Q: The target is phosphoglycerate mutase from Diaporthales, with this sequence: MAEAAGATGEEHTITLLRHGHAWNNMISGFPCRDPILTERGQRQASEVRLSHTPDLIVVSPLTRTLQTAITAFNIDSTRLSGSIPVQVWPDLRECGDKPFNFARPRAQLQARYPYLNFSECSRSGVYDQTHSGRSRAKRVRRRLFELSRTYRHIVVVSHQGFIKRLNGGLRSYRNCECWTYRVGVDFSITQDGELAPPQEGSSGPTQIGAGEQPEVDDAIDEEQ

The starting minibinder has this sequence: RYLETTHPELEADLLSIKDGKVKVRFKKNPEFILEFPLKKDEKGDEYIQVNDDETGKIYKLYVK

The two are predicted to dock like this:
Amino acid sequence: MAEAAGATGEEHTITLLRHGHAWNNMISGFPCRDPILTERGQRQASEVRLSHTPDLIVVSPLTRTLQTAITAFNIDSTRLSGSIPVQVWPDLRECGDKPFNFARPRAQLQARYPYLNFSECSRSGVYDQTHSGRSRAKRVRRRLFELSRTYRHIVVVSHQGFIKRLNGGLRSYRNCECWTYRVGVDFSITQDGELAPPQEGSSGPTQIGAGEQPEVDDAIDEEQ
Amino acid sequence: RYLETTHPELEADLLSIKDGKVKVRFKKNPEFILEFPLKKDEKGDEYIQVNDDETGKIYKLYVK
């Protein structure tokens, strides 16, 4: 394993963040393309807190993940010089061919978010969704391995199904739940994008900020 | 006719009822027209059911 992170005595981390509550979560079997966050999801995103200031954010092109990242990290056209770089990666999209997992056409995304770069995204917003996402996860891990040589604290904003592919299937995230993994300790990726077992004796990844649903209060008040 | 709810996020315009199906536009998600089965309770009151898969919460929106 290349030991760039260990050379300085400082940790390199990858934080996986699932998008906030969205209309496909609010309505079982949501039949339409690329739903937005609910008001609950917007509040969840505004409450995201990380233990390290990220120096790179990578995000899925689905609107619910874009909205989560924008709100959580104050990404907009009014933030200038010193802003954390943001990259949009189509490979971070959700798994499966349900209608709500198809992105909008690239031109629509670029018009809506002129301060982001959608050059990697499909012109039509359509991708091959017939595969399990394992090879996509391997590509993403390879890319994160290379970027971790440059960036100390990377945040990945994605979806429940795809996050499970990235982290080895051990954890189902709630909306806006995030977990921080120490590169080479909790998230041992190879140059080839394979995921090796965590180091023995590792305490495991750290949960930062609750992606909890305040389900109890809402459930009591909304019987109708 | 309209859909009654106490949940502000689920405020909606009832667009049509036809062949046991209700077309709805939620005010907080206006881009899409959604379709739900029309259901009846024991009293014969008509409603649609919205299931939040993340929280497990079930909402009944009554047709008035």

A: All structures and outcomes here are computed predictions about the binding interface, not measurements.

Q: The binder's Glu54 forms a salt bridge with target Arg18 and rests against target His21 and Asn175. What does Glu54Arg do?

A: The design is predicted to bind far worse than the start. It has no reliable placement on the target, so new contacts are unknown. A positive charge facing target Arg18 probably turns attraction into repulsion.

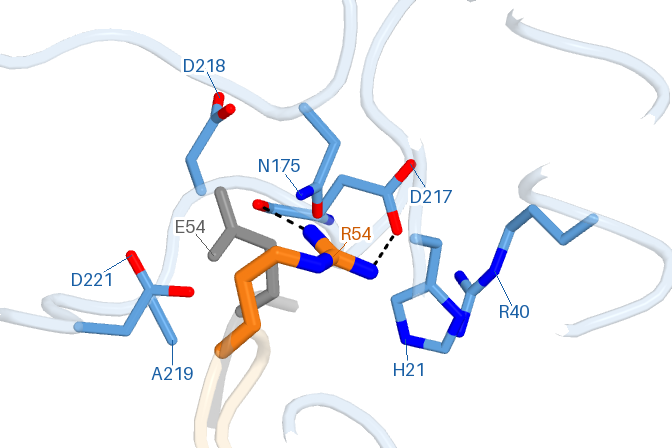
Glu54Arg is shown near target His21, Arg40 and Asn175, with the old side chain gray, the new one orange and target residues blue. These views use one predicted model apiece and draw its polar contacts as dashes; the text follows the consensus of the predictions, so the two can differ.

Q: What about Leu34Ile/Val50Ser? Both sit in strands, Leu34 against target Phe30 and Pro31, and Val50 against target Ile27.

A: This pair is predicted to bind better and becomes the running best. Ile34 keeps the same partners, while Ser50 hydrogen-bonds to the backbone of target Met26. Binder Asp53 shifts side-chain contacts from target Ser28 to Asn25, and binder Glu54 gains a salt bridge with target Arg40. Either mutation could be responsible.

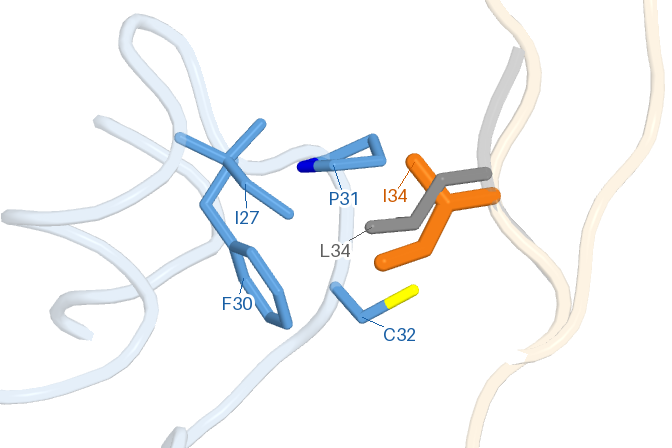
Leu34Ile is shown with target Ile27, Phe30, Pro31 and Cys32.

Q: Ile34Leu/Asp53Tyr restores leucine beside target Phe30 and Pro31, and replaces a loop aspartate that hydrogen-bonds to target Asn25. How does it fare?

A: It is predicted to bind worse. Leu34 keeps those contacts, but Tyr53 loses the bonds to target Asn25 and lies against target Ser28. Binder Asp52 and Glu54 lose salt bridges with target Arg40, though the latter regains target Arg18. The bulky ring may displace the loop, but its effect is not isolated.

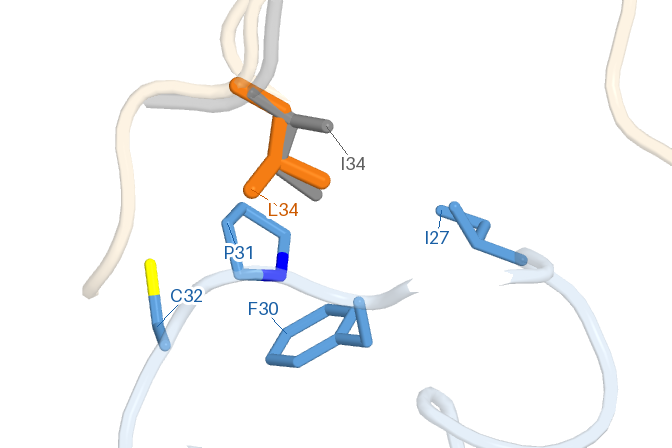
Ile34Leu appears beside target Ile27, Phe30, Pro31 and Cys32.

Q: And Asp53Glu alone, keeping the charge next to target Asn25?

A: That design is predicted to bind worse. Glu53 retains the contacts with target Asn25, but the backbone hydrogen bond between binder Asn51 and target Ser28 disappears. The longer side chain may push the neighboring backbones out of alignment.

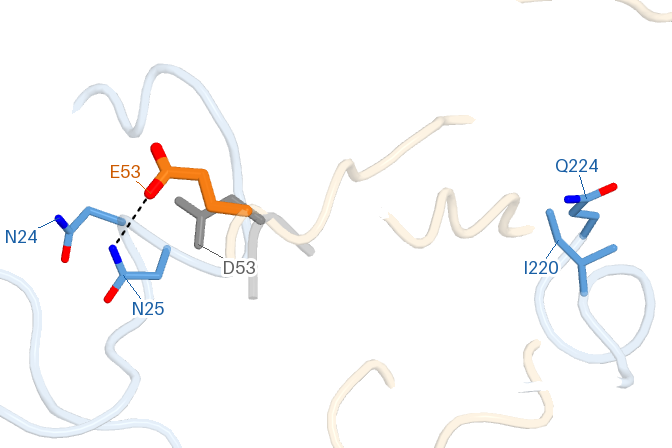
Asp53Glu is shown with target Asn24, Asn25, Ile220 and Gln224.

Q: Binder Glu31, in a loop, forms a salt bridge with target Arg104, while binder Tyr59, in a strand, grazes target Met26 and Arg40. What follows from Glu31Asp/Tyr59Ile?

A: Predicted binding is far worse. Asp31 has no stable partner, and Ile59 only brushes target Met26. Binder Glu9 also leaves target Trp23, and binder Asn51 loses its backbone bond to target Ser28. The damage seems to spread beyond the mutated sites, and either could contribute.

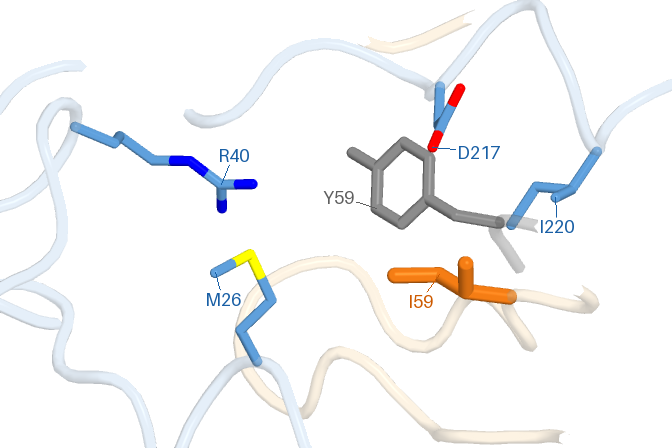
Tyr59Ile appears with target Met26, Arg40, Asp217 and Ile220.

Q: Consider Glu9Asp/Asn29Pro/Asp52Glu/Asp53Gln. Glu9 touches target Trp23, Met26, Thr38 and Glu39, and Asn29 touches target Trp23. Asp52 bonds to target His21 and Arg40, and Asp53 to target Asn25.

A: This design is predicted to bind far worse, with no dependable bound arrangement. Changing the reach of several polar side chains while adding a rigid proline may disturb too much, but no single mutation can be blamed.

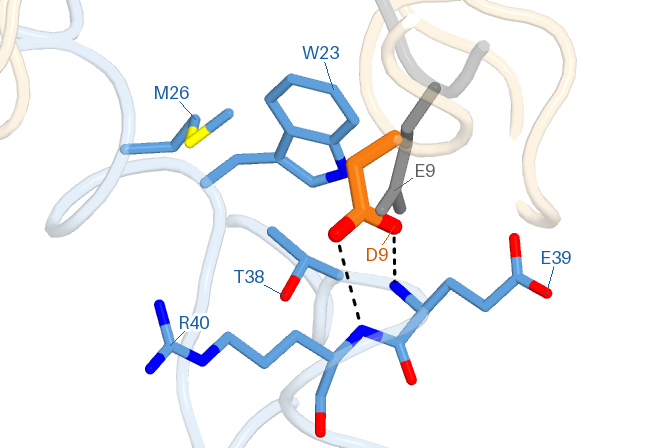
Glu9Asp is shown among target Trp23, Met26, Thr38, Glu39 and Arg40.

Q: What if Asp53Ser puts a smaller, neutral residue against target Asn25?

A: The design is predicted to bind better, so Ser53 joins Ile34 and Ser50 in the running best. It keeps the backbone pairing with target Asn25 and also hydrogen-bonds to that backbone through its hydroxyl. Binder Asp52 regains target Met26, and binder Glu54 switches its salt bridge from target Arg40 to Arg18. A small polar residue probably lets this loop settle more comfortably.

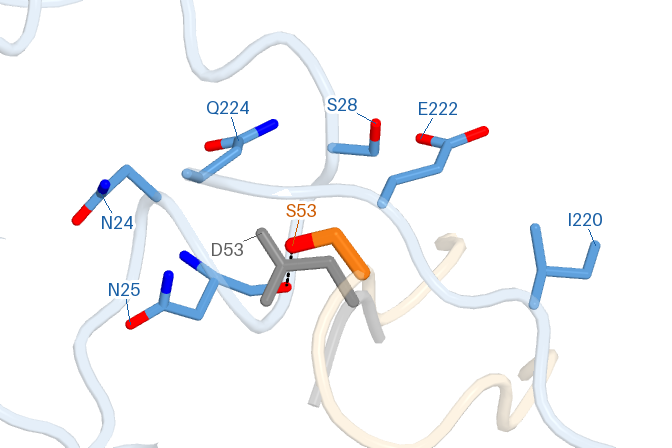
Asp53Ser appears with target Asn24, Asn25, Ser28 and Gln224.

Q: The binder's loop residue Asn29 now lies against target Trp23 and Ile36. How does Asn29Leu compare?

A: It is predicted to bind about as well, and Asn29 stays. Leucine keeps both partners and adds target Phe30, while binder Glu9 loses target Met26. The gain and loss may cancel.

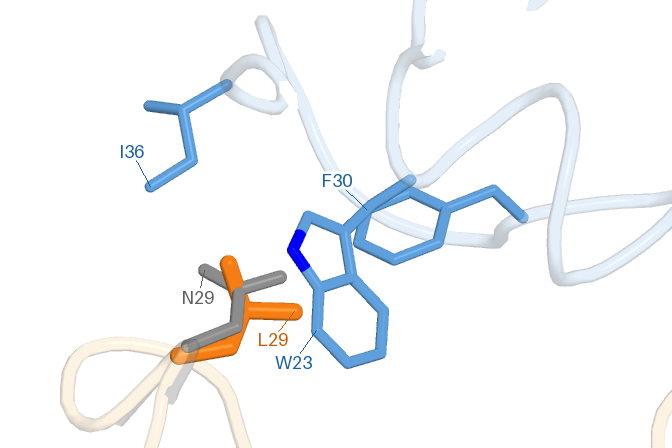
Asn29Leu is shown beside target Trp23, Phe30 and Ile36.

Q: Binder Asn51, in a strand, pairs its backbone with target Ser28. What happens with Asn51Ile?

A: Binding is predicted to be worse. The backbone bond survives and neighboring binder residues gain contacts, but binder Asp52 loses target Met26 and binder Glu54 loses its bridge to target Arg18. The branched side chain may shift this stretch of the binder.

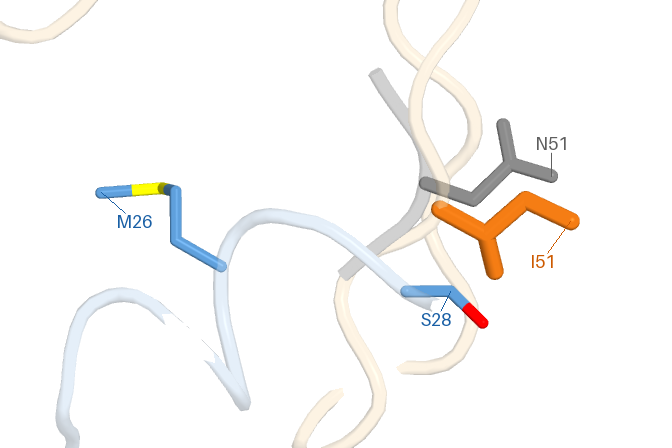
Asn51Ile appears with target Met26 and Ser28.

Q: What does Glu31Asp do by itself, shortening the side chain that pairs with target Arg104?

A: It is predicted to bind worse. Asp31 holds no lasting contact, presumably because it falls short of the arginine and leaves its charge unpaired. The larger drop with Glu31Asp/Tyr59Ile hints that Tyr59Ile has its own cost, although the running best differs between these comparisons.

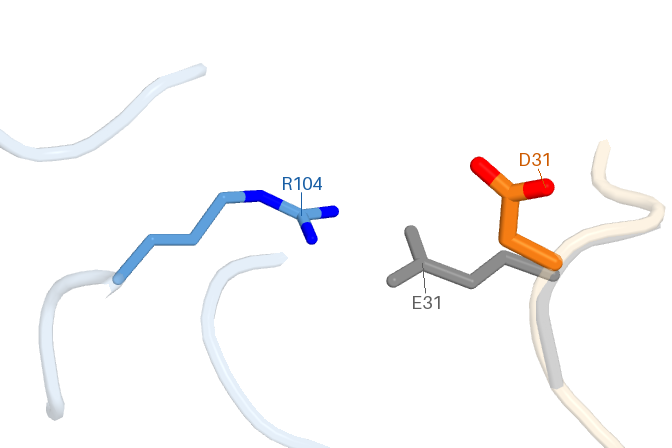
Glu31Asp is shown with target Arg104.

Q: How about Phe32His/Phe36Arg/Ser50Ala/Glu54Asn? Phe32 touches target Phe30 and Cys32, Phe36 touches target Ile27, and Ser50 bonds to target Met26. Glu54 bridges to target Arg18 and contacts target His21, Asn25 and Asn175.

A: Together they are predicted to bind worse. His32 and Arg36 keep the old partners, with Arg36 adding a bond to the backbone of target Ser28, and Ala50 rests on target Met26. Asn54 hydrogen-bonds to target Asn175 and Glu212, but the salt bridge is gone. Binder Asn51 also moves its backbone bond from target Ser28 to Met26. The lost charge pair is one plausible cause among several.

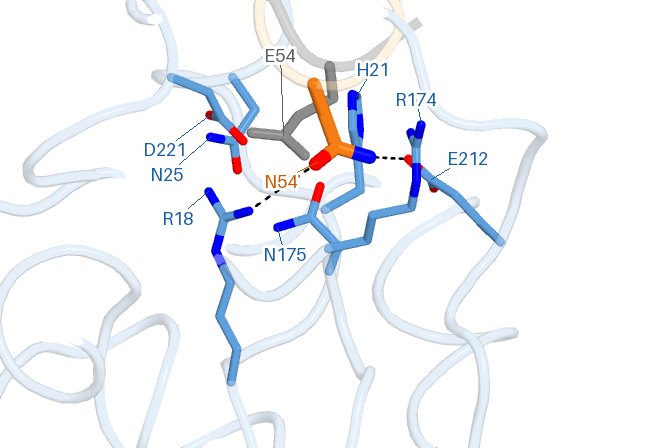
Glu54Asn appears among target Arg18, His21, Asn25, Asn175 and Glu212.

Q: The binder's strand residue Asp52 hydrogen-bonds to target His21 and leans on target Met26. What does Asp52Phe give?

A: A design predicted to bind far worse. The ring touches both residues but cannot make the hydrogen bond, and binder Glu54 loses target Arg18, His21 and Asn175. Bulk here probably pries the adjacent loop out of its polar site.

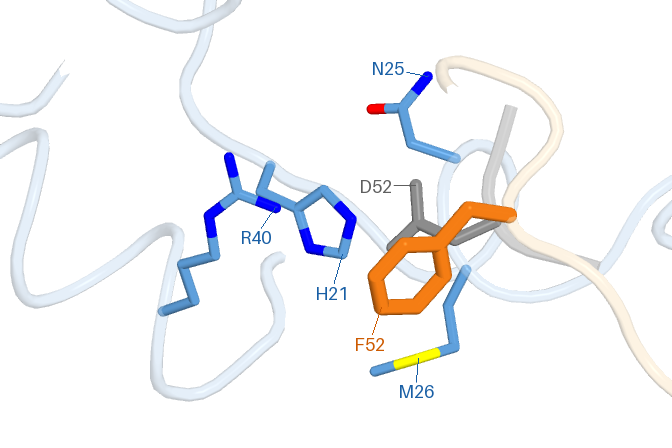
Asp52Phe is shown with target His21, Asn25, Met26 and Arg40.

Q: And Asp52Asn, which offers target His21 and Met26 a similar shape without the charge?

A: This too is predicted to bind far worse, and no trustworthy placement emerges. Since asparagine is nearly the same size, the negative charge itself likely matters, perhaps because target His21 and Arg40 are close.

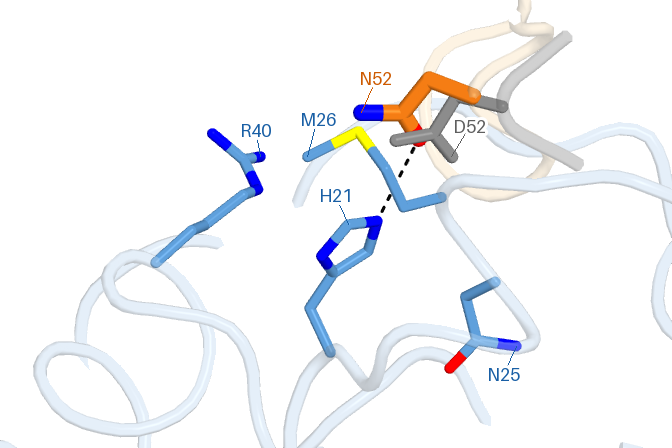
Asp52Asn appears beside target His21, Asn25, Met26 and Arg40.

Q: Take Glu31Ala/Phe32Asp/Ser50Val/Lys57Ser. Glu31 pairs with target Arg104, Phe32 touches target Phe30 and Cys32, Ser50 bonds to the backbone of target Met26, and Lys57 has no consistent partner. What is the outcome?

A: The combination is predicted to bind better, and the whole set enters the running best. Ala31 gives up the salt bridge, Asp32 keeps the ring's partners, Val50 again meets target Ile27, and Ser57 remains unengaged. Binder Ser53 gains contact with target Ser28. Restored hydrophobic packing may help, but the contacts do not clearly explain the gain or single out a mutation. The bridge to target Arg104 is evidently dispensable in this setting.

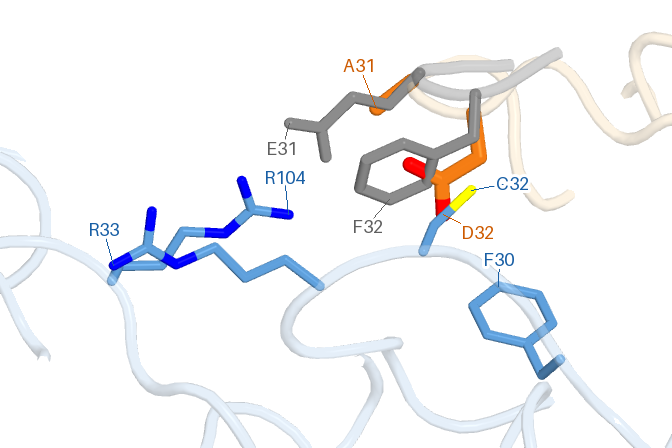
Phe32Asp and Glu31Ala are shown with target Phe30, Cys32, Arg33 and Arg104.

Q: Binder Phe36 reaches from a strand to target Ile27. What comes of Phe36Trp?

A: The larger ring is predicted to bind worse. Trp36 still touches target Ile27, but binder Val50 no longer does, which suggests that tryptophan crowds out its neighbor.

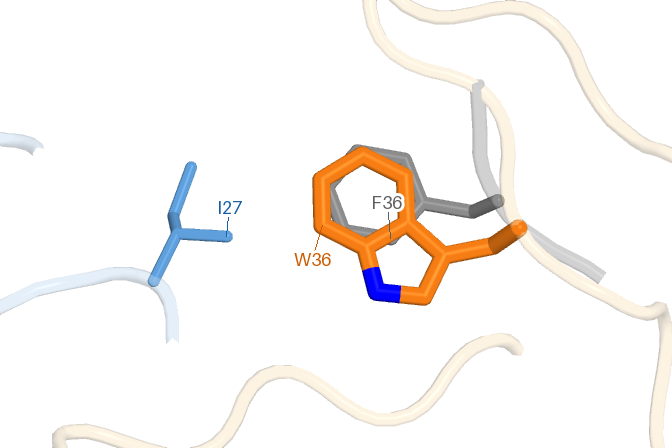
Phe36Trp appears beside target Ile27.

Q: What about Asp32Leu, in the loop that touches target Phe30 and Cys32?

A: It is predicted to bind worse. Leu32 keeps target Phe30 but trades target Cys32 for Trp23, while binder Leu10 loses that tryptophan and binder Ser53 loses target Ser28. The new leucine may compete with existing packing instead of adding to it.

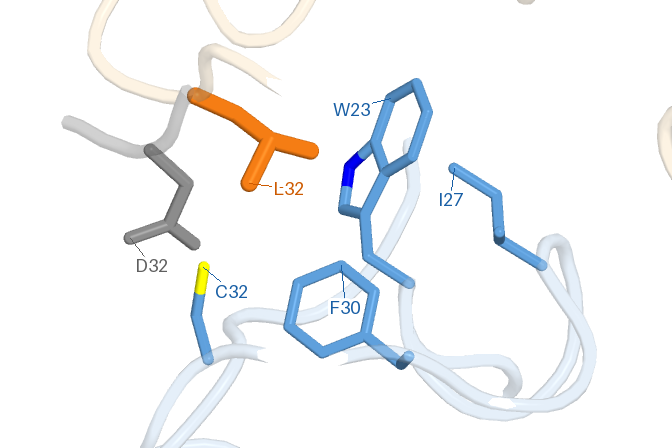
Asp32Leu is shown among target Trp23, Ile27, Phe30 and Cys32.

Q: The binder's loop residue Ile33 only skims target Cys32. How does Ile33Leu fare?

A: Predicted binding is essentially unchanged, and Ile33 stays. Leucine makes the same glancing contact, so the position is probably too peripheral for this swap to matter.

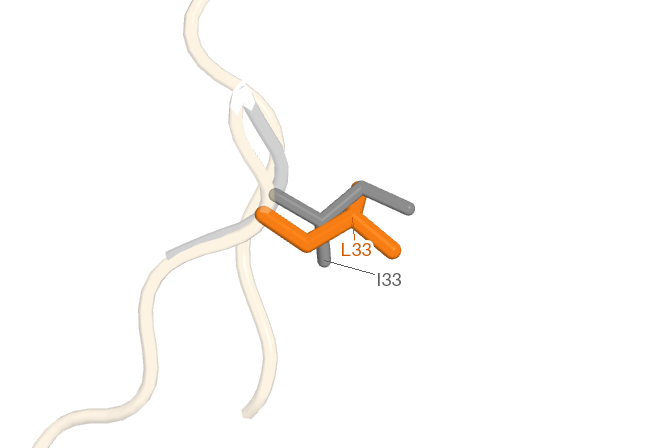
Ile33Leu is shown with no target residue near enough to draw.

Q: And Lys28Gly/Asn29Pro/Thr55Asp/Ser57Lys? Lys28 forms a salt bridge with target Glu39, Asn29 touches target Trp23, Thr55 grazes target Arg40, Glu215 and Asp217, and Ser57 has no regular partner.

A: This design is predicted to bind far worse. Gly28 loses target Glu39, and Lys57 finds no stable contact. Pro29 makes a backbone hydrogen bond to target Trp23 and touches target Ile36, while binder Asp55 and Asp52 gain bridges to target Arg40. The lost lysine bridge, or a loop reshaped by glycine and proline, may outweigh those gains, though the effects cannot be separated.

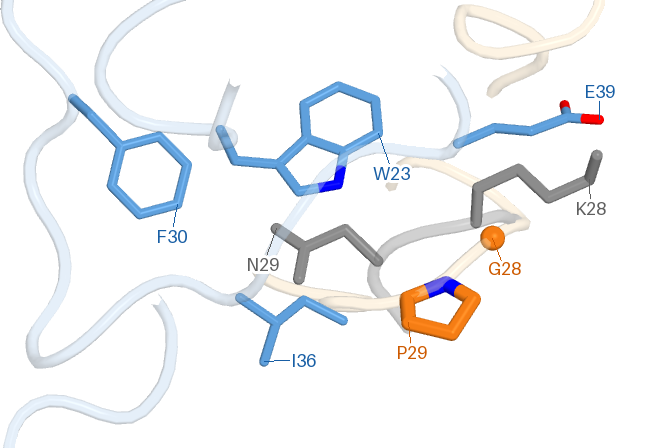
Asn29Pro and Lys28Gly appear with target Trp23, Phe30, Ile36 and Glu39.

Q: Which design is best overall?

A: The one carrying Glu31Ala/Phe32Asp/Leu34Ile/Asp53Ser/Lys57Ser, with position 50 back at valine. It is predicted to bind far better than the start, and its interface is modelled with confidence.

Its sequence is: RYLETTHPELEADLLSIKDGKVKVRFKKNPADIIEFPLKKDEKGDEYIQVNDSETGSIYKLYVK

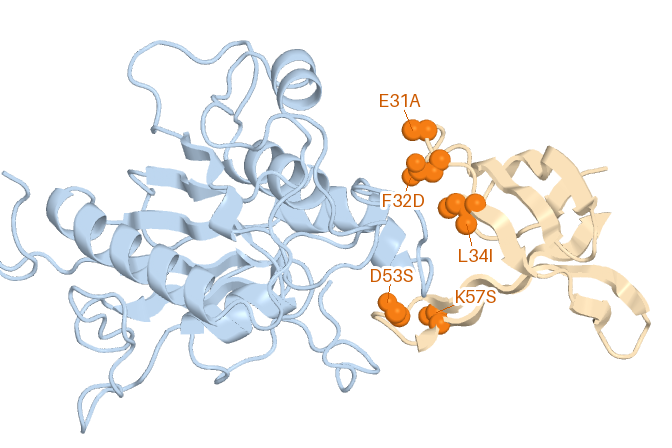
The whole final complex shows the target in pale blue and the binder in pale orange, with side chains that differ from the start as orange spheres.

Q: What does this target want from a binder?

A: The predictions favor a closely fitted polar stretch at binder positions 51 to 54. Asn51 and Ser53 pair their backbones with target Ser28 and Asn25, and small, polar serine does best among the residues tried at 53. Positions 52 and 54 favor acids, with aspartate facing target His21 and glutamate reaching target Arg18.

They also favor uncrowded hydrophobic contact with target Trp23, Met26, Ile27, Phe30 and Pro31, supplied by binder Leu10, Phe26, Ile34, Phe36 and Val50. Beside that patch, binder position 32 prefers aspartate to leucine, and binder Lys28 pairs with target Glu39. Support for binder Leu10 and Phe26 comes from contacts alone, and positions 28, 34 and 50 change only alongside others.

The predictions argue most strongly against removing the charge at binder position 52 or reversing it at 54. They also disfavor a longer side chain at 53, isoleucine at 51, tryptophan at 36 and aspartate at 31. Added contacts seem to offer little when they displace those already in place.